# Tuning a minibinder's interface with the esterase YqiA

The target was the esterase YqiA from Helicobacter.

Target sequence: MQYFYSHGFHSSRDSQAYKRLCCGLDIEPQQLVYDNGADFYTNLYSCKSQLQNCIESNMPFGFIGNSLGAFYLWQLTLFAPTLSIPTPHTLILFNPVLEPLVQLKKYINQPQINTTTHQSFTFSYDSWVSYAHSLRMPLAKQIQCIVCLSLDDELIDVQVSKAYWQHYARIVMIEGGHIITDFSPFKQTLAPFL

Starting minibinder sequence: KRLVEIELSDGSGGTVTITFLIDEDQTELLKDIEKLVEDFKKEIKKLEKEGDEDKQEKALQKVVQEILKLLIDNIPIVPKSDEKLN

Predicted structure:
């Protein structure tokens, strides 16, 4: 099955998290890349366009994402009917951002560094507030959703995430914090879906 | 700009929350959204009497798509499809 990966807030294409994921799961998903400083709709449309350029006709595909990348793949799935793109068969989310207006607030107008490119960027108030347009709704029942949550996630309250995702996904709990340093422990659990 | 939150229920456990920003001068957009919500609530009352949960779910999905389409069409989103994204 073809998979598409999306990166976290402080990274971009070929991030360390992507490399760890590829190594630990023995996969090489194509990447949907967004601009860390841009607004929600700009990034959503960018991901849509990249997906449309890479998707294989009449073939099932999956989304696999980390942190804010997981949020964008979740949102792209929810917006898919409105954007006239197909929905994924499978959605795999690692420590997904759930409440970007809360969880990204501390970055407003603060200098940020992209840890992949080492370039600085700014996350403006307008970019932050644009996340108000994000959607909360049930995933379509045919979509297979797996959410992996770190027990000691210091950025995203694991109990809030579990309370939300238990209604829509199979929950996999792991030890550690927000940054996943080794994806190999997930390989056996995720193998049937990859 | 002001923050608006809409909660929609299909009457059988399905719930959607739509949050969006609207400019103070976009009163026509807000009226159009409120009309869609009002019509949806009337439709759900009818469908609840019929007891058809599939139709209730479909009605919720339809109104959500209609509201999202209005938001996308009327809130300034500038896709950068004519520019390179790399």
């Amino acid at each position: 099955m073809q998979y598409f990966y999306s990166h976290g807030f402080h990274s971009s294409r070929d991030s360390q998290a992507y490399k760890r994921l590829c190594c630990g799961l023995d996969i090489e998903p194509q990447q949907l890349v967004y601009d860390n400083g841009a607004d929600f709709y700009t990034n959503l449309y960018s991901c849509k366009s990249q997906l449309q350029n890479c998707i294989e006709s009449n073939m099932p595909f999956g989304f696999i994402g980390n942190s804010l990348g997981a949020f964008y793949l979740w949102q792209l799935t929810l917006f898919a009917p409105t954007l006239s793109i197909p929905t994924p068969h499978t959605l795999i989310l690692f420590n997904p951002v759930l409440e970007p207006l809360v969880q990204l607030k501390k970055y407003i107008n603060q200098p940020q560094i992209n840890t992949t490119t080492h370039q600085s960027f700014t996350f403006s108030y307008d970019s932050w507030v644009s996340y108000a347009h994000s959607l909360r709704m049930p995933l379509a029942k045919q979509i297979q959703c797996i959410v992996c949550l770190s027990l000691d996630d210091e950025l995203i309250d694991v109990q809030v995430s579990k309370a939300y995702w238990q209604h829509y996904a199979r929950i996999v709990m792991i030890e550690g914090g927000h940054i996943i340093t080794d994806f190999s422990p997930f390989k056996q659990t995720l193998a049937p879906f990859l | 700009k002001r923050l608006v939150e809409i909660e929609l229920s299909d009457g059988s456990g399905g719930t959607v929350t739509i949050t969006f920003l609207i400019d103070e001068d976009q009163t026509e957009l807000l009226k159009d959204i409120e009309k869609l919500v009002e019509d949806f609530k009337k439709e759900i009352k009818k469908l609840e009497k019929e007891g058809d949960e599939d139709k209730q779910e479909k009605a919720l999905q339809k109104v959500v798509q209609e509201i999202l389409k209005l938001l996308i069409d009327n809130i300034p989103i500038v896709p950068k499809s004519d520019e390179k994204l790399n």

All structures and binding changes here were predicted, not measured, and reflect how a computational model judged each variant's interface.

## The second helix and the loop that follows it

The first mutant carried I77->V in a binder loop, where the isoleucine rested against target residues Y41 and Y45. It ranked about level with the starting design, which remained the reference, the design on which each mutant was built and against which it was judged. Valine reached both tyrosines too, suggesting that isoleucine's extra carbon added little.

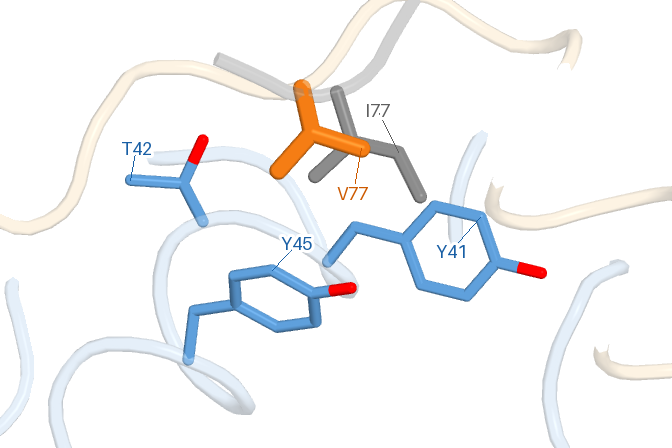
Binder substitution I77->V is shown beside target Y41, T42 and Y45, with the old side chain gray, the new one orange and target residues blue. Only one of the repeated predictions is pictured each time, with dashes for its possible hydrogen bonds; only those that persist from model to model count as bonds in the text.

In the binder's second helix, I72->M replaced a side chain that touched target Y45 and F79. This mutant ranked higher and became the reference. Methionine kept both contacts and added target Y41 and L83. Its longer, unbranched chain probably reached parts of this largely aromatic patch that the stiffer isoleucine could not.

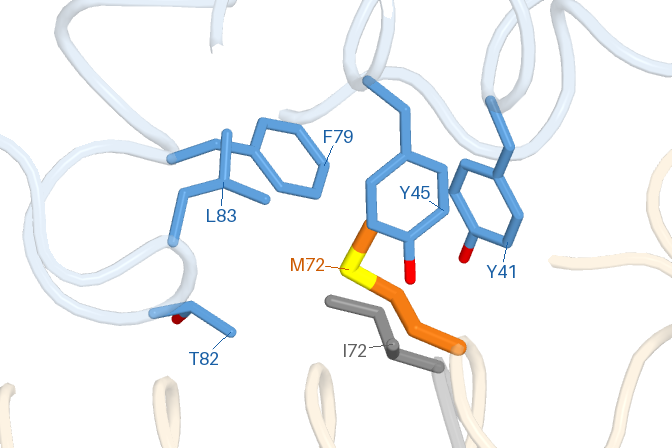
Binder substitution I72->M is shown among target Y41, Y45, F79, T82 and L83.

K80->R changed a loop lysine that formed a salt bridge with target D35. Predicted affinity was essentially unchanged, and the lysine stayed. Arginine found no stable partner, and the backbone hydrogen bond from binder V78 to target T42 disappeared. Neither polar link appeared to matter much.

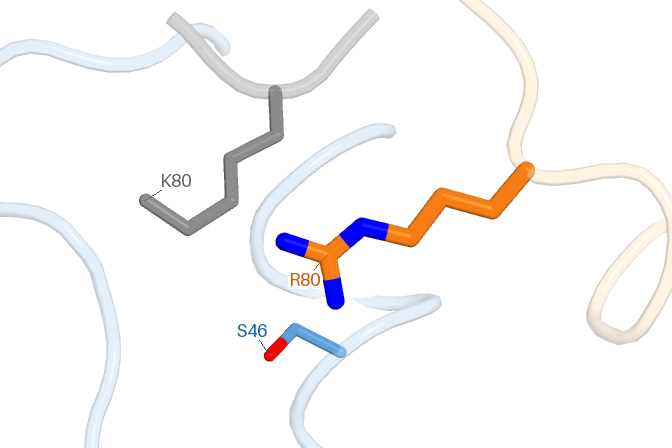
Binder substitution K80->R is shown near target S46, with the old binder overlaid on the new pose.

## The second strand and the face of the helix

On the binder's second strand, F20->M replaced a ring that only grazed target A132 and H133. The ranking held steady, so the reference was retained. Methionine made the same glancing contacts, consistent with the ring contributing little there. Binder I77 lost touch with target Y41, and binder V78 lost its bond to target T42, at no evident cost.

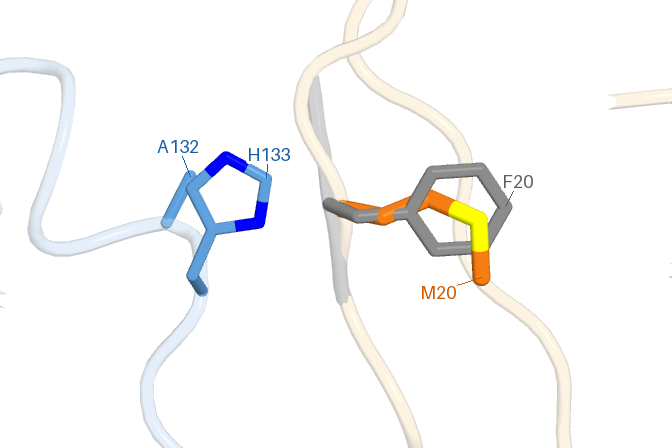
Binder substitution F20->M is shown next to target A132 and H133.

The next mutant combined E57->L and M72->Q in the second helix. E57 had brushed target K141, while M72 lay against target Y41, Y45, F79 and L83. The pair was expected to reduce affinity sharply and was dropped. The binder could no longer be placed reliably, so no new contacts could be read. Putting a polar amide into a hydrophobic patch was a plausible cause, although the change at position 57 could also have contributed.

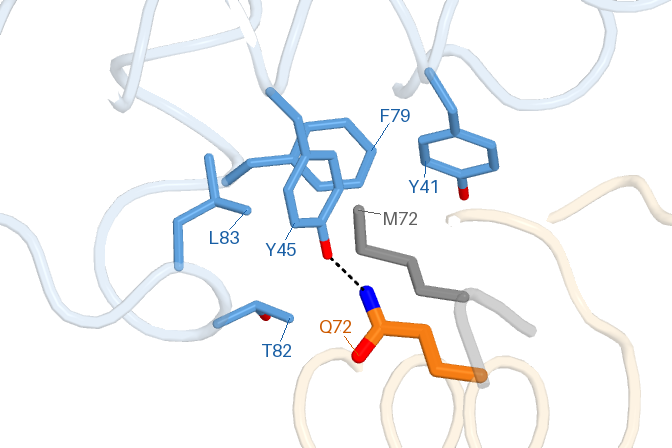
Binder substitution M72->Q is shown with target Y41, Y45, F79, T82 and L83.

L71->R altered a helix residue in only marginal contact with target Y41. It ranked far lower and was not kept. Arginine lay against target H133 and hydrogen-bonded to it, while binder I75 lost its own contact with that histidine. Backbone hydrogen bonds from binder T17 to target R136 and from binder V78 to target T42 also vanished. The long, charged side chain may have disturbed its surroundings more than its new bond could repay.

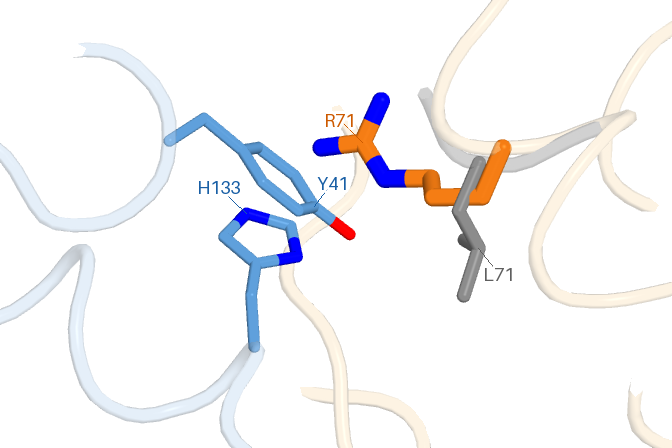
Binder substitution L71->R is shown with target Y41 and H133.

E57->P and Q65->F were made together, at helix positions that skimmed target K141 and leaned on target P81, respectively. This mutant fell far below the reference and was set aside. Phenylalanine still met P81, proline had no lasting target contact, and binder I77 lost target Y41. Proline lacks the backbone hydrogen that helices use for bonding and may have strained this one, but its effect could not be separated from the phenylalanine's.

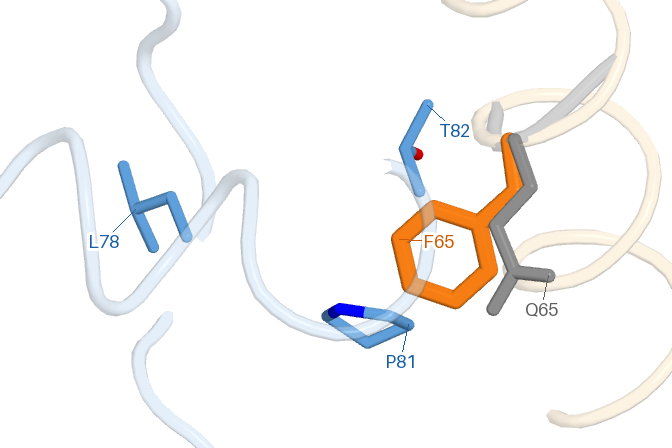
Binder substitution Q65->F is shown near target L78, P81 and T82.

L68->A shortened a helix side chain that contacted target F79, T82 and L135. The substitution was expected to enhance affinity, and it joined M72 in the new reference. Alanine touched only F79, but binder V64 now reached target M137, and binder Q65 gained a backbone hydrogen bond to target T82. The backbone bond between binder T17 and target R136 was lost. Removing bulk probably let the helix settle differently, so that neighboring residues fitted better.

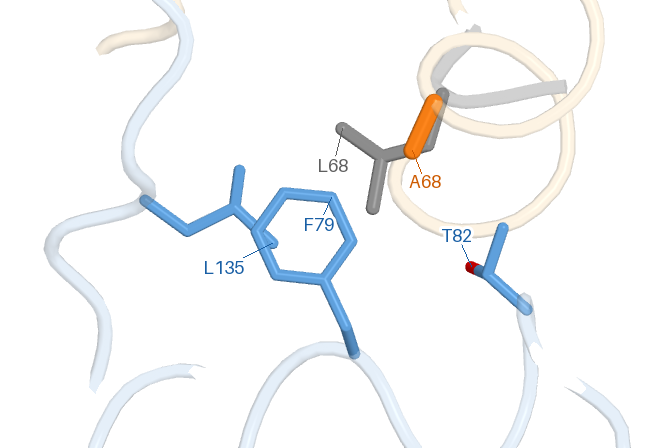
Binder substitution L68->A is shown with target F79, T82 and L135.

## Around target V129 and T82

Two strand substitutions, T17->Q and L21->Q, came next. T17 lay at the fringe of target R136, and L21 sat against target V129 and A132. The mutant ranked lower, and neither change was kept. Q17 had no persistent contact, and Q21 retained only V129. Binder T19 gained target A132, while binder Q65 lost its bond to target T82. A long polar side chain may have suited the small nonpolar patch poorly, though position 21 was not tested alone.

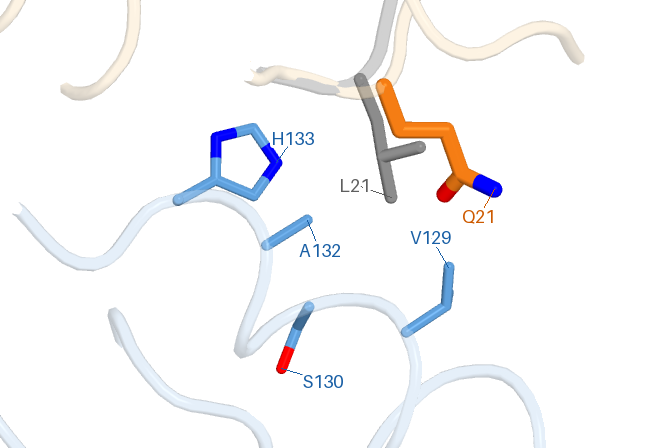
Binder substitution L21->Q is shown beside target V129, S130, A132 and H133.

Q65->R replaced the helix glutamine that touched target P81 and made a backbone hydrogen bond to target T82. Predicted affinity fell, leaving the reference in place. Arginine preserved the proline contact but not the hydrogen bond, suggesting that it hindered the helix's close approach to T82.

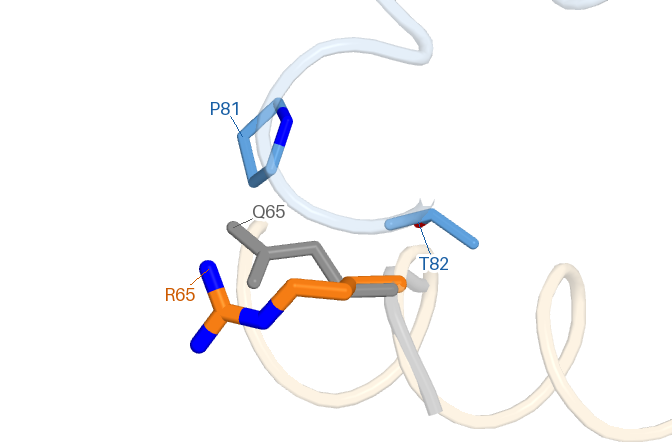
Binder substitution Q65->R is shown with target P81 and T82.

L3->F and L21->W put aromatic rings on the first and second strands. L3 had only just reached target A132, whereas L21 contacted both V129 and A132. The pair ranked below the reference and was discarded. F3 made fuller contact with A132, and W21 lay against target V129 and H133, hydrogen-bonding to the latter. These added contacts did not explain the decline, though the bulky rings may have kept the strand from seating well.

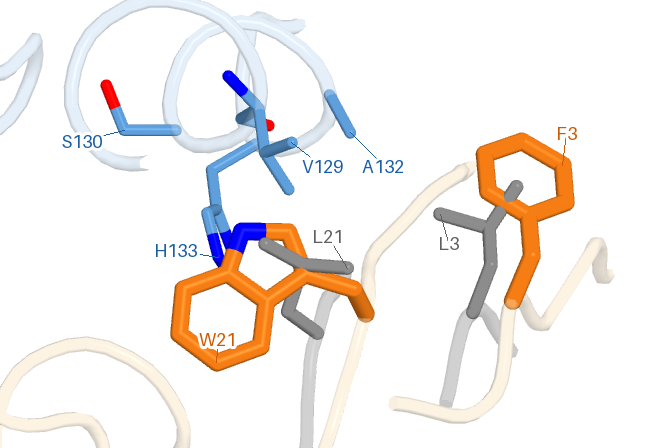
Binder substitutions L21->W and L3->F are shown with target V129, S130, A132 and H133.

Back on the helix, K69->R changed a lysine in light contact with target T82. No appreciable change in affinity was predicted, and lysine was retained. Arginine rested on T82 and hydrogen-bonded to its backbone, while binder I77 lost target Y41. The changes may have offset each other, or each may simply have been minor.

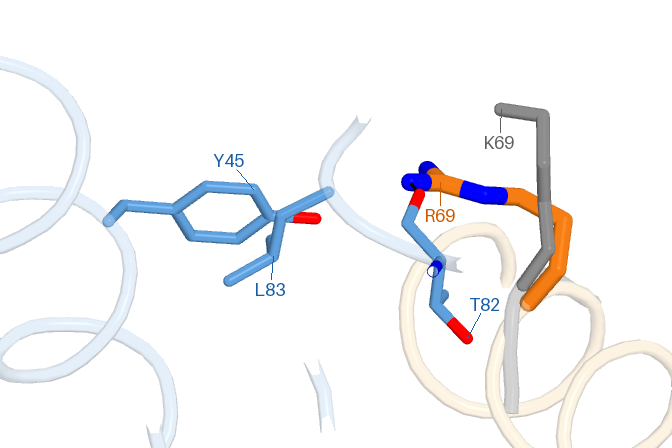
Binder substitution K69->R is shown near target Y45, T82 and L83.

V64->A and A68->L moved bulk one turn along the helix. V64 had contacted target L135 and M137, and A68 had contacted target F79. The mutant ranked much lower, so the valine and alanine stayed. A64 kept only M137, while L68 touched F79 and L135. On the strand, binder T17 regained its backbone bond with target R136, and binder I18 and T19 met target L135 and A132, respectively. Binder Q65, however, lost its bond to target T82. This fitted the earlier inference that leucine at 68 impeded the helix, although trimming V64 may have added to the cost.

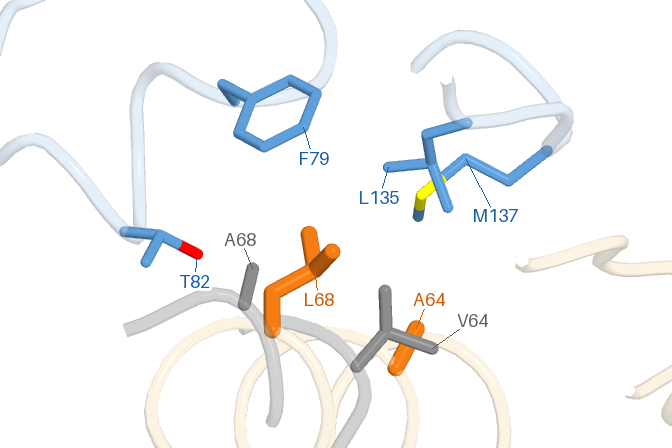
Binder substitutions A68->L and V64->A are shown with target F79, T82, L135 and M137.

## The strand beside target H133, the helix and the loops

T15->I and L21->A changed the second strand, where T15 grazed target P138 and L21 lay against target V129 and A132. Together they ranked higher, and both entered the reference. I15 made no consistent target contact, but A21 formed a backbone hydrogen bond to target H133, and binder K1 reached target V129. Binder Q65 lost its bond to target T82, and binder I77 lost target Y41. A small residue at 21 may have let the backbone come closer. That would fit the poorer glutamine and tryptophan mutants, though a contribution from I15 could not be excluded.

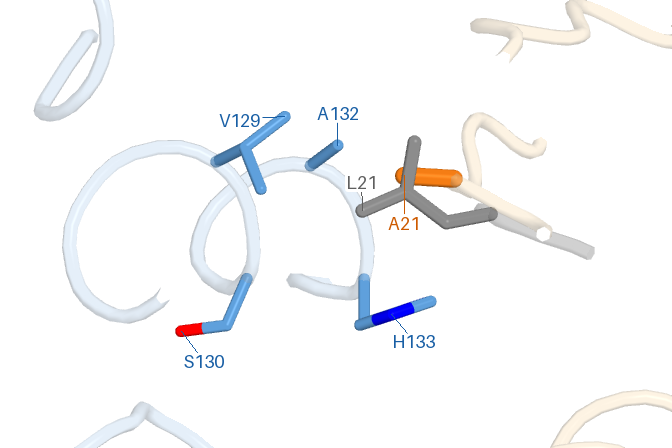
Binder substitution L21->A is shown beside target V129, S130, A132 and H133.

I77->T revisited the loop isoleucine, which by now only skirted target D39 and T42. The mutant was on a par with the reference and was not adopted. Threonine settled against D39. As with valine earlier, the result suggested a tolerant position, at least for side chains of similar branched shape.

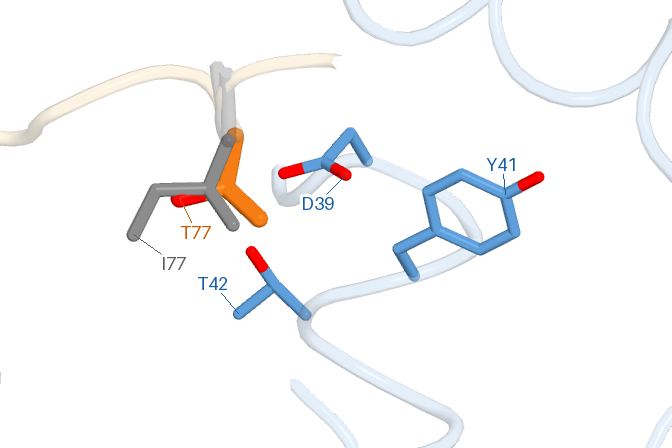
Binder substitution I77->T is shown near target D39, Y41 and T42.

Q65->H and L71->N were paired in the helix, where Q65 touched target P81 and L71 brushed target Y41. The combination was expected to enhance affinity and became the reference. Histidine kept the P81 contact and hydrogen-bonded to target T82, while asparagine stayed at the margin of Y41. Binder F20 gained a backbone-to-backbone hydrogen bond with target A132 and contact with target H133. Binder Q61 reached target M137, and binder V64 lost target L135. Histidine's compact polar ring may have suited this site by combining packing with a bond that phenylalanine and arginine had not made, but the gain belonged to the pair.

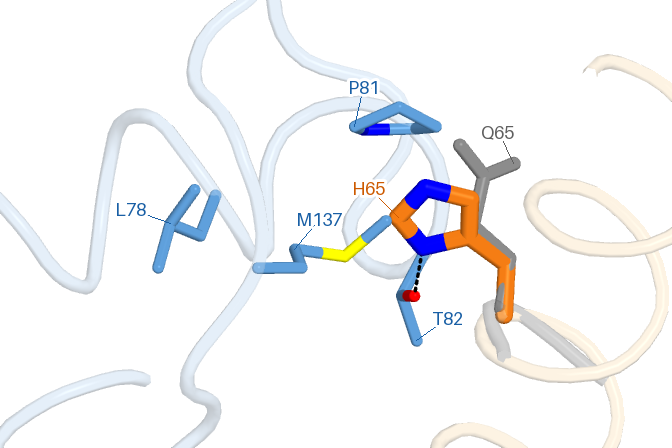
Binder substitution Q65->H is shown with target L78, P81, T82 and M137.

K1->D was combined with F20->K. K1 had rested on target V129, while F20 contacted target H133 and paired its backbone with that of target A132. A steep loss of affinity was predicted, and both substitutions were rejected. D1 only grazed target Y125, and K20 kept faint contact with A132 and H133 without the backbone bond. Binder T19 lost its hydrogen bond to A132, and binder V78 lost target D126, although binder V64 and I77 regained target L135 and Y45, respectively. The strand seemed to have loosened. Either losing the ring or placing an acid near target D126 could have been responsible.

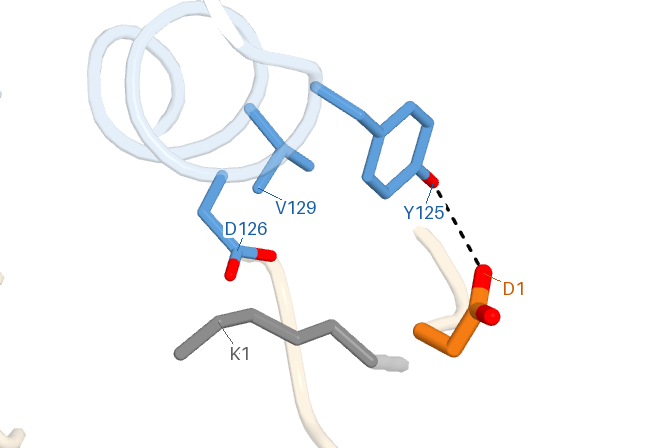
Binder substitution K1->D is shown near target Y125, D126 and V129.

D82->P altered a binder loop residue with no sustained target contact. It ranked about the same, and the reference stood. Proline did not engage the target either, so stiffening this part of the loop probably had little bearing on the interface.

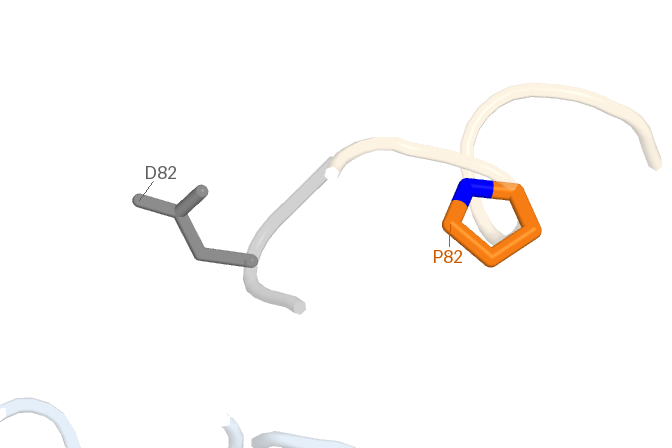
Binder substitution D82->P is shown with the old binder overlaid on the new pose and no target residue near enough to draw.

## The interface as a whole

The best design carried T15->I, L21->A, Q65->H, L68->A, L71->N and I72->M. It ranked far higher than the starting design, and its interface was predicted with confidence.

Final sequence: KRLVEIELSDGSGGIVTITFAIDEDQTELLKDIEKLVEDFKKEIKKLEKEGDEDKQEKALQKVVHEIAKLNMDNIPIVPKSDEKLN

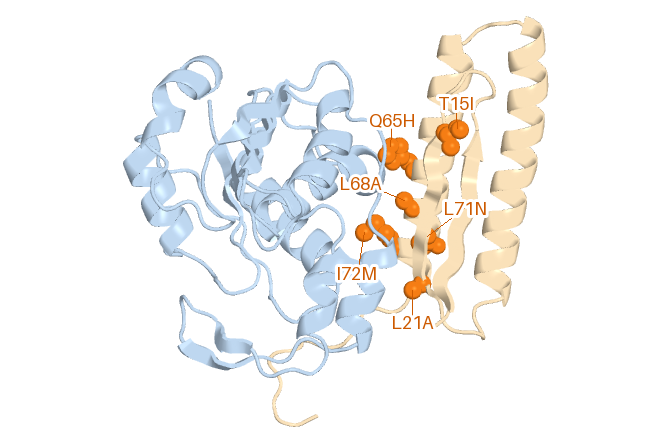
The whole final complex is shown with the target pale blue, the binder pale orange and the side chains that differ from the start as orange spheres.

On the binder's helix, the predictions favored a flexible hydrophobic side chain at 72, with methionine spanning target Y41, Y45, F79 and L83, and a small one at 68. These preferences had the clearest support, because each came from a single substitution. Histidine at 65, against target P81 and T82, was favored together with asparagine at 71. Binder Q61 and V64 covered target M137, and binder K69 met target T82.

Along the strand, the predictions favored hydrogen bonds involving the backbone, linking binder positions 19 to 21 with target A132 and H133. The best arrangement had phenylalanine at 20 and alanine at 21, although methionine had earlier been tolerated at 20 and all evidence at 21 came from paired substitutions. Around these, binder K1 contacted target V129, binder I75 met target H133, and binder V78 met target D39 and D126. The changes tried at binder loop positions 77, 80 and 82 made little difference.

The predictions disfavored arginine at binder positions 65 and 71, and leucine at 68. With less certainty about the cause, they also disfavored pairs that put glutamine at 72, glutamine or tryptophan at 21, leucine or proline at 57, phenylalanine at 65, alanine at 64, or aspartate at 1 with lysine at 20. Overall, they favored hydrophobic reach into the target's aromatic patch and small side chains where the binder's backbone appeared to need room.